Engineer: The target is small ribosomal subunit protein uS19: MGRSSKKGPYIDPKLKKKIDELNRTGERRVIRTWARDCTIFPEMVGHTIAVHDGRRHVPIYITEQMVGHKLGEFAPTRTYRGHGKDAERTTRRR

The starting minibinder is: GEEEEKRIEKLMEENPEIAKLAIKMASIYYLYLIKGKEEEGYKELRKEMKKAGVSSKTIEKVIDLMKEYKKNPGITYYQFILRIFMAIFNQ

Here is the predicted structure of the unmutated complex.
Amino acid sequence: MGRSSKKGPYIDPKLKKKIDELNRTGERRVIRTWARDCTIFPEMVGHTIAVHDGRRHVPIYITEQMVGHKLGEFAPTRTYRGHGKDAERTTRRR
Amino acid sequence: GEEEEKRIEKLMEENPEIAKLAIKMASIYYLYLIKGKEEEGYKELRKEMKKAGVSSKTIEKVIDLMKEYKKNPGITYYQFILRIFMAIFNQ
Repeated sequence: MGRSSKKGPYIDPKLKKKIDELNRTGERRVIRTWARDCTIFPEMVGHTIAVHDGRRHVPIYITEQMVGHKLGEFAPTRTYRGHGKDAERTTRRR
Repeated sequence: GEEEEKRIEKLMEENPEIAKLAIKMASIYYLYLIKGKEEEGYKELRKEMKKAGVSSKTIEKVIDLMKEYKKNPGITYYQFILRIFMAIFNQ
């Protein structure tokens, strides 16, 4: 996540098109995406977006408080929580 | 394991309103967790579940699952969603 502020928001065009279409029709279908780097934008609020975590699409319900975060922040990859930096030390142990 | 997850996934497909609620609760909790504000999150989560008609007993079960998720790094976020779904489904 370390450079989101330098790059500015990224809006995945396919995902935005789908969100705009669903908002227009009022449909709340689950949307699958691989765009982990997509910034959560206000029109997404209230949708359920299934974001790929490397193994499966993990569903995320989008709230107002999530706007500005990246989708991938809410589909954590399989890892040791509290061991992010320690994972490097564990890997070196091999 | 994987057989149990597939079974729960089928139940979620068959019960979309409960699945949606479980996903929502997991998403809200995770946001508070990464902000280090999980204690504030429990109040909001209880309120949201009460609005959705979840019994007080089941609400506290879900809060306990959230505390377990925080404490147990072996529980994946996906498994966390499934556990919340089953707690509400079985209420």

Analyst: All structures and binding outcomes here come from prediction, not measurement.

Engineer: How does binding look with aspartate in place of the binder's Glu2, isoleucine in place of Lys24 and tyrosine in place of Leu31?

Analyst: Promising: predicted binding improves greatly, and this becomes the template. On helix 2, Tyr31 keeps leucine's contacts with the target's Gln65, Met66 and Phe74, while Ile24 rests on target Tyr61 as lysine did. Position 2 has no steady contact. Elsewhere, binder Leu33 and Tyr69 reach target Tyr80, and binder Lys35 hydrogen-bonds to target His69. The broader interface may explain the gain, though no edit is isolated.

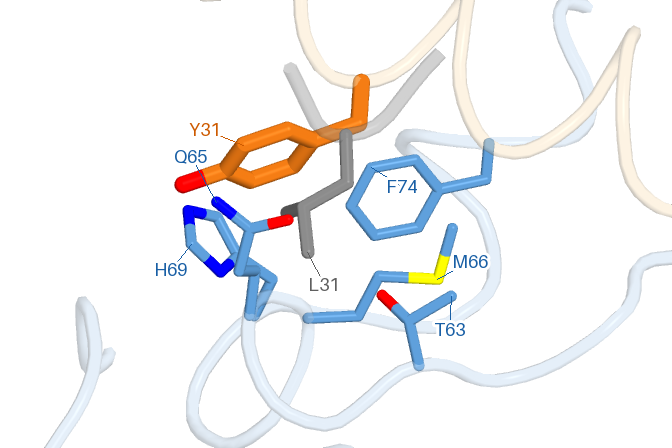
Tyrosine in place of Leu31 near target Gln65, Met66 and Phe74, with the old side chain gray, the new orange and target residues blue. These views use one predicted model apiece and draw its polar contacts as dashes; only those that persist from model to model count as bonds in the text.

Engineer: Are arginine in place of binder Ser27, valine in place of Leu33 and isoleucine in place of Tyr77 harmful or helpful?

Analyst: Very harmful, apparently: the prediction cannot place the binder reliably. In the template, Ser27 hydrogen-bonds to the backbone of target Tyr61, where arginine may be too bulky. The other edits shrink side chains that touched target Tyr80, Val58 and Pro76.

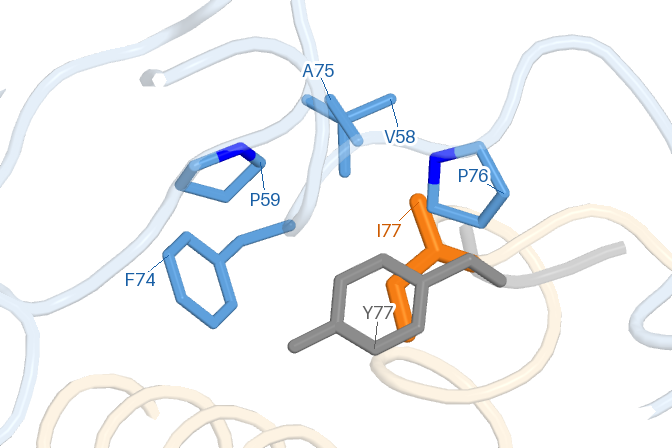
Isoleucine in place of Tyr77, overlaid on the template's pose, near target Val58 and Pro76.

Engineer: If the binder differed only by valine in place of Tyr32, phenylalanine in place of Leu33, glutamate in place of Gly74 and lysine in place of Ile81, would binding stay the same?

Analyst: No, it is predicted to fall sharply, with no dependable binding position. Tyr32 and Gly74 only grazed the target, but Leu33 met its Tyr80, and Ile81, on helix 5, met its Pro59. A charge against that nonpolar ring is one plausible cause.

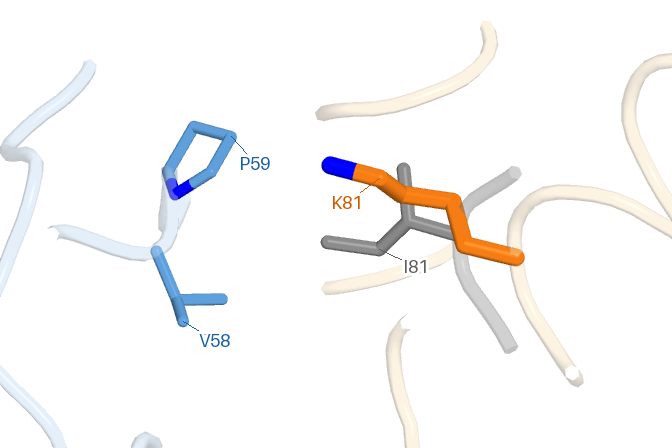
Lysine in place of Ile81, overlaid on the template's pose, near target Val58 and Pro59.

Engineer: How does a variant with leucine in place of binder Tyr69 and proline in place of Thr76 stack up against the template?

Analyst: Far behind it in predicted binding. Leu69, on helix 4, loses tyrosine's contact with target Tyr80, and binder Leu33 lets go of it too. Proline gives up a faint touch on target Thr79 and might also strain the binder's loop.

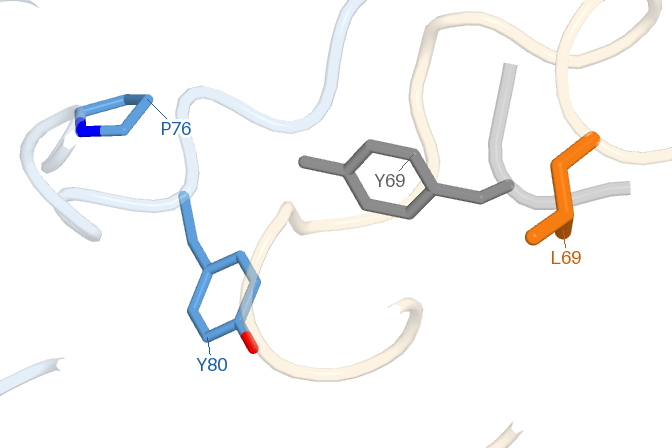
Leucine in place of Tyr69, near target Pro76 and Tyr80.

Engineer: Has binding improved with leucine in place of binder Lys20, tyrosine in place of Ile24, lysine in place of Glu44 and valine in place of Tyr78?

Analyst: No, predicted binding has declined steeply. Positions 20 and 24 still meet target Tyr61, position 44 was marginal, and Val78 still meets target Arg56 and Val58. Neighbouring binder Tyr77 loses Val58, so the smaller side chain may loosen helix 5, but the contacts explain little.

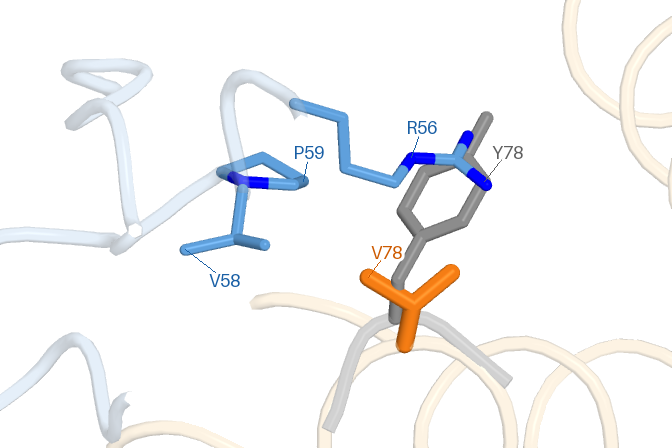
Valine in place of Tyr78, near target Arg56, Val58 and Pro59.

Engineer: Does the binder lose affinity with aspartate in place of Ile28, isoleucine in place of Leu33 and glutamate in place of Lys35?

Analyst: Yes, predicted affinity drops heavily, and no reliable arrangement emerges. Ile28 only brushed target Thr63, while Leu33 touched target Tyr80 and Lys35 bonded to target His69. Aspartate favours helices poorly and could unsettle helix 2, but the cause is unresolved.

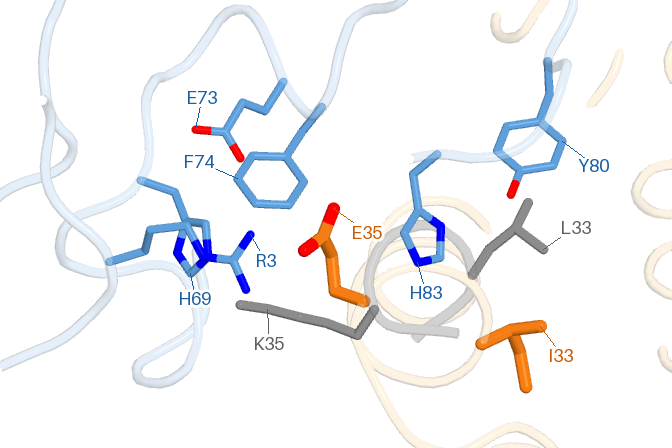
Glutamate in place of Lys35 and isoleucine in place of Leu33, overlaid on the template's pose, near target His69 and Tyr80.

Engineer: How does binding look with glutamate in place of binder Ser27, tryptophan in place of Tyr30, serine in place of Lys35 and histidine in place of Pro73?

Analyst: Poor: predicted binding deteriorates badly, leaving the placement uncertain. All these positions touched the target, including Tyr30 at its Phe74, Pro76 and Tyr80, and Pro73 at its Thr79 and Arg81. Again a large, charged residue replaces Ser27, suggesting limited room beside target Tyr61.

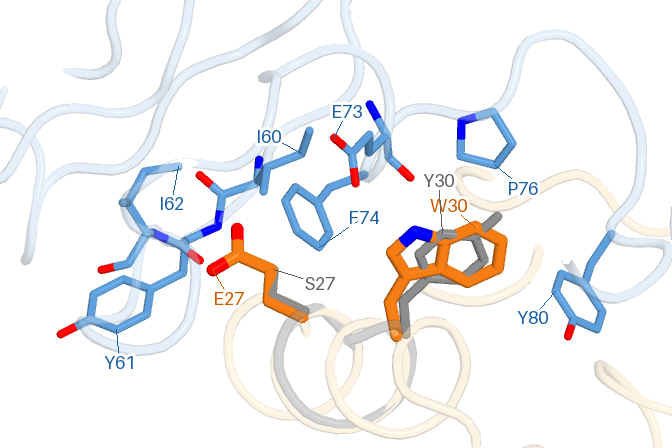
Tryptophan in place of Tyr30 and glutamate in place of Ser27, overlaid on the template's pose, near target Tyr61, Phe74 and Pro76.

Engineer: Are valine in place of binder Pro73 and valine in place of Tyr78 harmful or helpful?

Analyst: Strongly harmful, the prediction suggests. Pro73 made a backbone hydrogen bond to target Thr79 and leaned on Arg81; valine merely skims that region. Val78 keeps target Arg56 and Val58, but binder Glu5 loses its salt bridge to Arg56, and binder Ile23 loses target Ile60. Both variants carrying Val78 fare badly, casting suspicion on it.

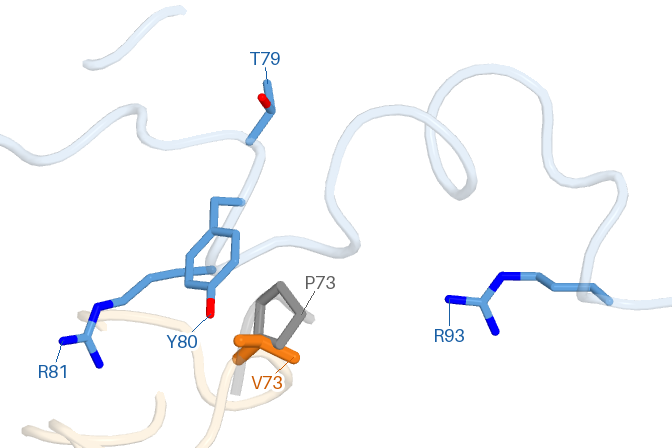
Valine in place of Pro73, near target Thr79, Tyr80 and Arg81.

Engineer: With only arginine in place of binder Tyr30 and phenylalanine in place of Ile81, would binding stay the same?

Analyst: No, it is predicted to increase, making this the template. Arg30 keeps target Phe74 and Pro76 and adds a hydrogen bond to the backbone of Glu73, a good use for a long side chain with a polar tip. Phe81 still covers target Pro59. The binder shifts, its Ile23 gaining target Thr48 and its Ile34 gaining Glu73. Contacts with target Tyr80 and Arg81 go, so they appear dispensable.

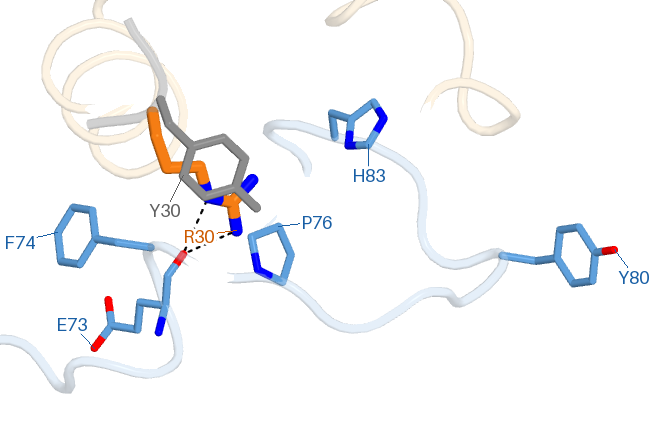
Arginine in place of Tyr30, near target Glu73, Phe74 and Pro76.

Engineer: How do asparagine in place of binder Glu5, methionine in place of Arg30 and phenylalanine in place of Leu33 stack up?

Analyst: Far behind the template in modelled binding. Neutral Asn5 cannot keep the salt bridge to target Arg56, and Met30 retains only target Pro76, losing the backbone bond. Position 33 was already peripheral. The binder moves and its Tyr77 disengages, losses that a new salt bridge from its Glu9 to target Arg32 apparently cannot offset.

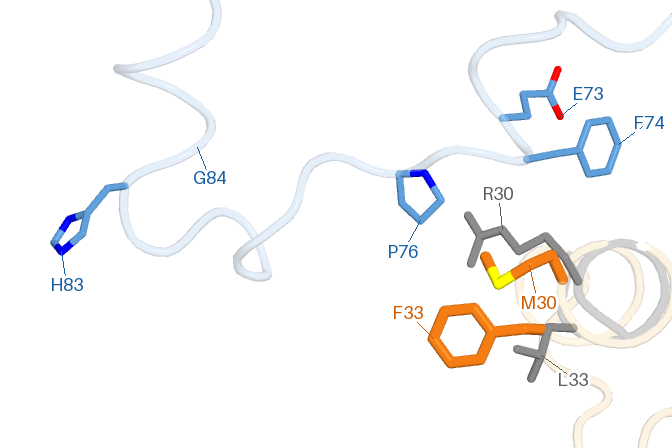
Methionine in place of Arg30 and phenylalanine in place of Leu33, near target Glu73, Phe74 and Pro76.

Engineer: Has binding improved with phenylalanine in place of binder Arg30, phenylalanine in place of Tyr31 and histidine in place of Tyr69?

Analyst: No, computed binding has declined greatly, and the binder shifts. Phe31 keeps tyrosine's partners, but Phe30 loses target Glu73, Phe74 and Pro76, and His69 drops tyrosine's hydrogen bond to target His83. The lost polar anchors may matter most.

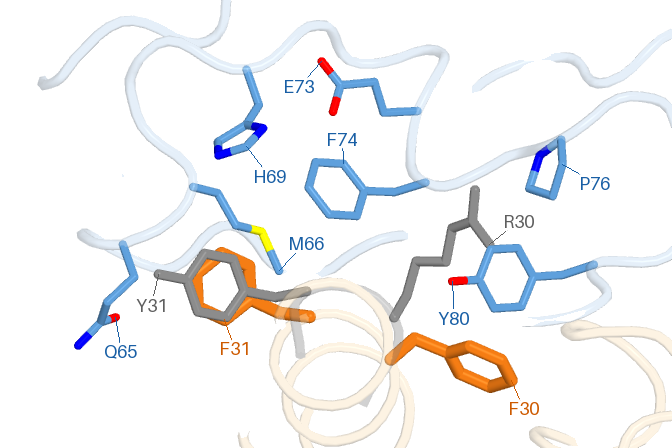
Phenylalanine in place of both Tyr31 and Arg30, near target Gln65, Met66, Glu73 and Phe74.

Engineer: Does the binder lose affinity with alanine in place of Arg30, glutamate in place of Lys35 and leucine in place of Tyr77?

Analyst: Yes, predicted affinity is lost. Ala30 is too short for arginine's contacts and just grazes target Phe74, a likely contributor. Glu35 preserves the hydrogen bond to target His69, while Leu77 keeps target Val58 and Ile60 but loses Pro76.

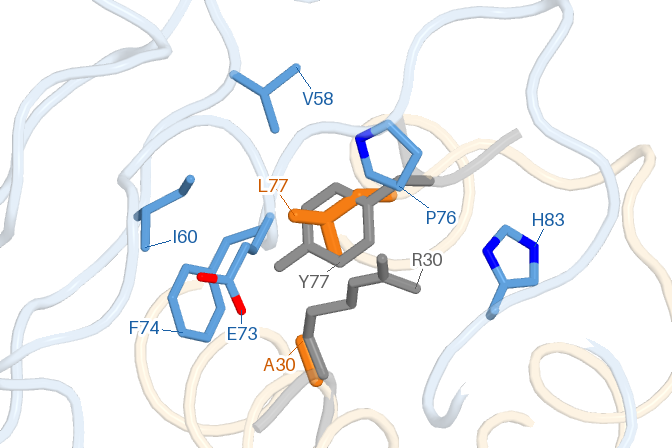
Leucine in place of Tyr77 and alanine in place of Arg30, near target Val58, Ile60, Phe74 and Pro76.

Engineer: How does binding look with aspartate in place of binder Asn72, methionine in place of Tyr77, isoleucine in place of Phe81 and leucine in place of Phe89?

Analyst: Promising: predicted binding improves, and this becomes the template. Flexible, nonpolar Met77 lies against target Val58 and Ile60, giving up Pro76, and the restored Ile81 covers Pro59. Asp72 drops a backbone bond to target His83, and position 89 stays off the interface. Binder Glu9 gains a salt bridge to target Arg56, which may outweigh binder Ile23 losing target Thr48 and Tyr61. No single edit can take the credit.

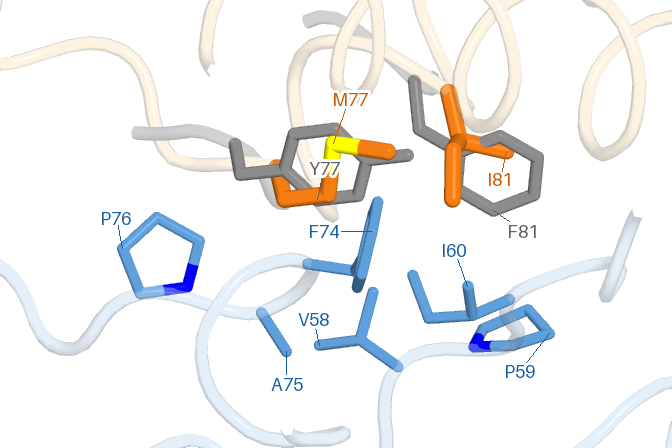
Methionine in place of Tyr77 and isoleucine in place of Phe81, near target Val58, Pro59 and Ile60.

Engineer: Are leucine in place of binder Ile23, arginine in place of Lys35 and glutamine in place of Tyr78 harmful or helpful?

Analyst: Very harmful to predicted binding. Leu23 keeps target Pro59 but loses Ile60, and Arg35 scarcely reaches target His69. Tyr78 spanned target Arg56, Val58 and Pro59, whereas glutamine holds only Arg56. This largely nonpolar strand probably prefers the broad ring.

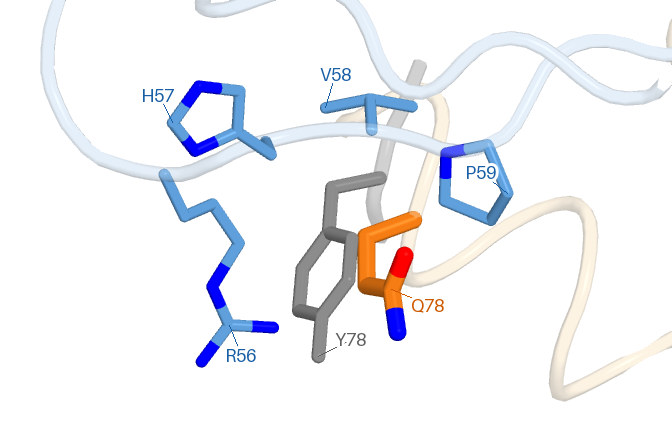
Glutamine in place of Tyr78, near target Arg56, Val58 and Pro59.

Engineer: With only lysine in place of binder Arg7 and glutamate in place of Lys35, would binding stay the same?

Analyst: Yes, roughly, in the prediction, so the template stays. Position 7 has no steady contact, and Glu35 hydrogen-bonds to target His69, which lysine rested against. Either charge seems acceptable, suggesting that other edits caused the earlier losses involving Glu35.

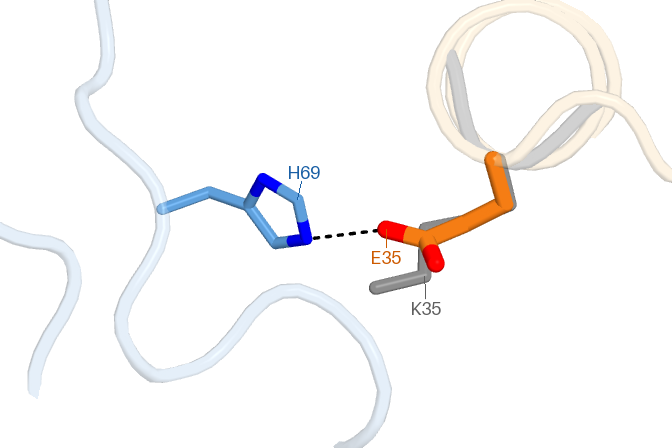
Glutamate in place of Lys35, beside target His69.

Engineer: How do alanine in place of binder Ile24, lysine in place of Arg30 and asparagine in place of Tyr31 stack up?

Analyst: Behind the template in predicted binding. Ala24 still touches target Tyr61, and Asn31 trades target Gln65 for Phe74 while keeping Met66, but both offer less nonpolar surface. Lys30 keeps target Phe74 and Pro76 without the bond to Glu73, so positive charge alone may not replace arginine.

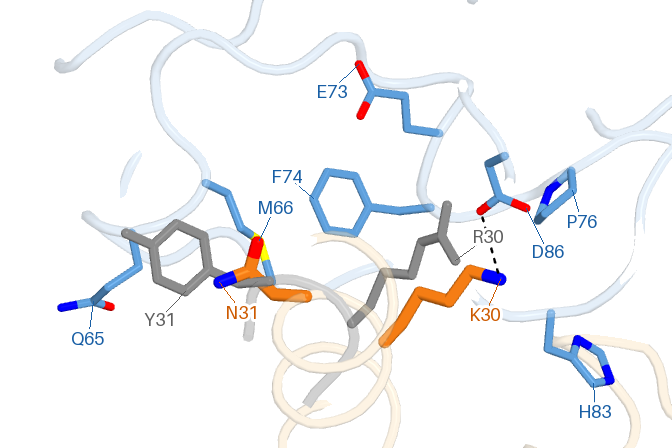
Lysine in place of Arg30 and asparagine in place of Tyr31, near target Gln65, Met66, Glu73 and Phe74.

Engineer: Which design comes out best?

Analyst: The template carrying Asp2, Ile24, Arg30, Tyr31, Asp72, Met77 and Leu89. It is predicted to bind far better than the start, with a confidently modelled interface.

Its sequence is: GDEEEKRIEKLMEENPEIAKLAIIMASIYRYYLIKGKEEEGYKELRKEMKKAGVSSKTIEKVIDLMKEYKKDPGITMYQFILRIFMAILNQ

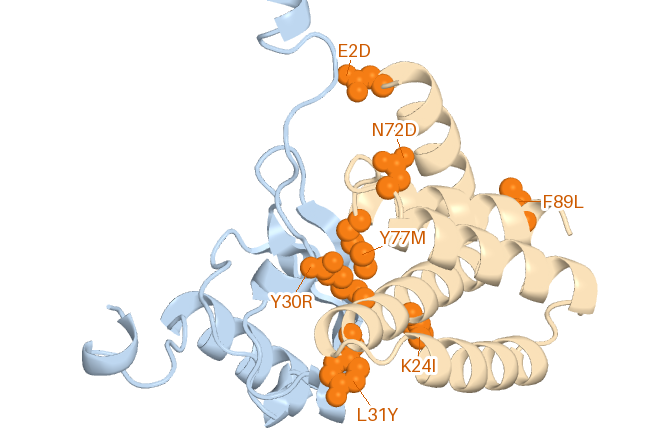
The final complex, with the target pale blue, the binder pale orange and side chains differing from the start as orange spheres.

Engineer: What does this target want from a binder?

Analyst: The predictions favor nonpolar cover for the target's strand from Val58 to Tyr61, supplied by binder Ile23, Ile24, Met77, aromatic Tyr78 and Ile81, where phenylalanine also fits. They favor small Ser27 and long Arg30 bonding to the target backbone at Tyr61 and Glu73, respectively. Binder Tyr31 and Ile34 cover the target's helical surface around Met66 and Phe74, while acidic Glu5 and Glu9 pair with target Arg56. Binder position 35 accepts lysine or glutamate.

They argue against bulky, charged residues at binder position 27, lysine at 81, shrinking Tyr78 and giving up Arg30's hydrogen bond. Since edits always come in groups, these preferences remain inferences.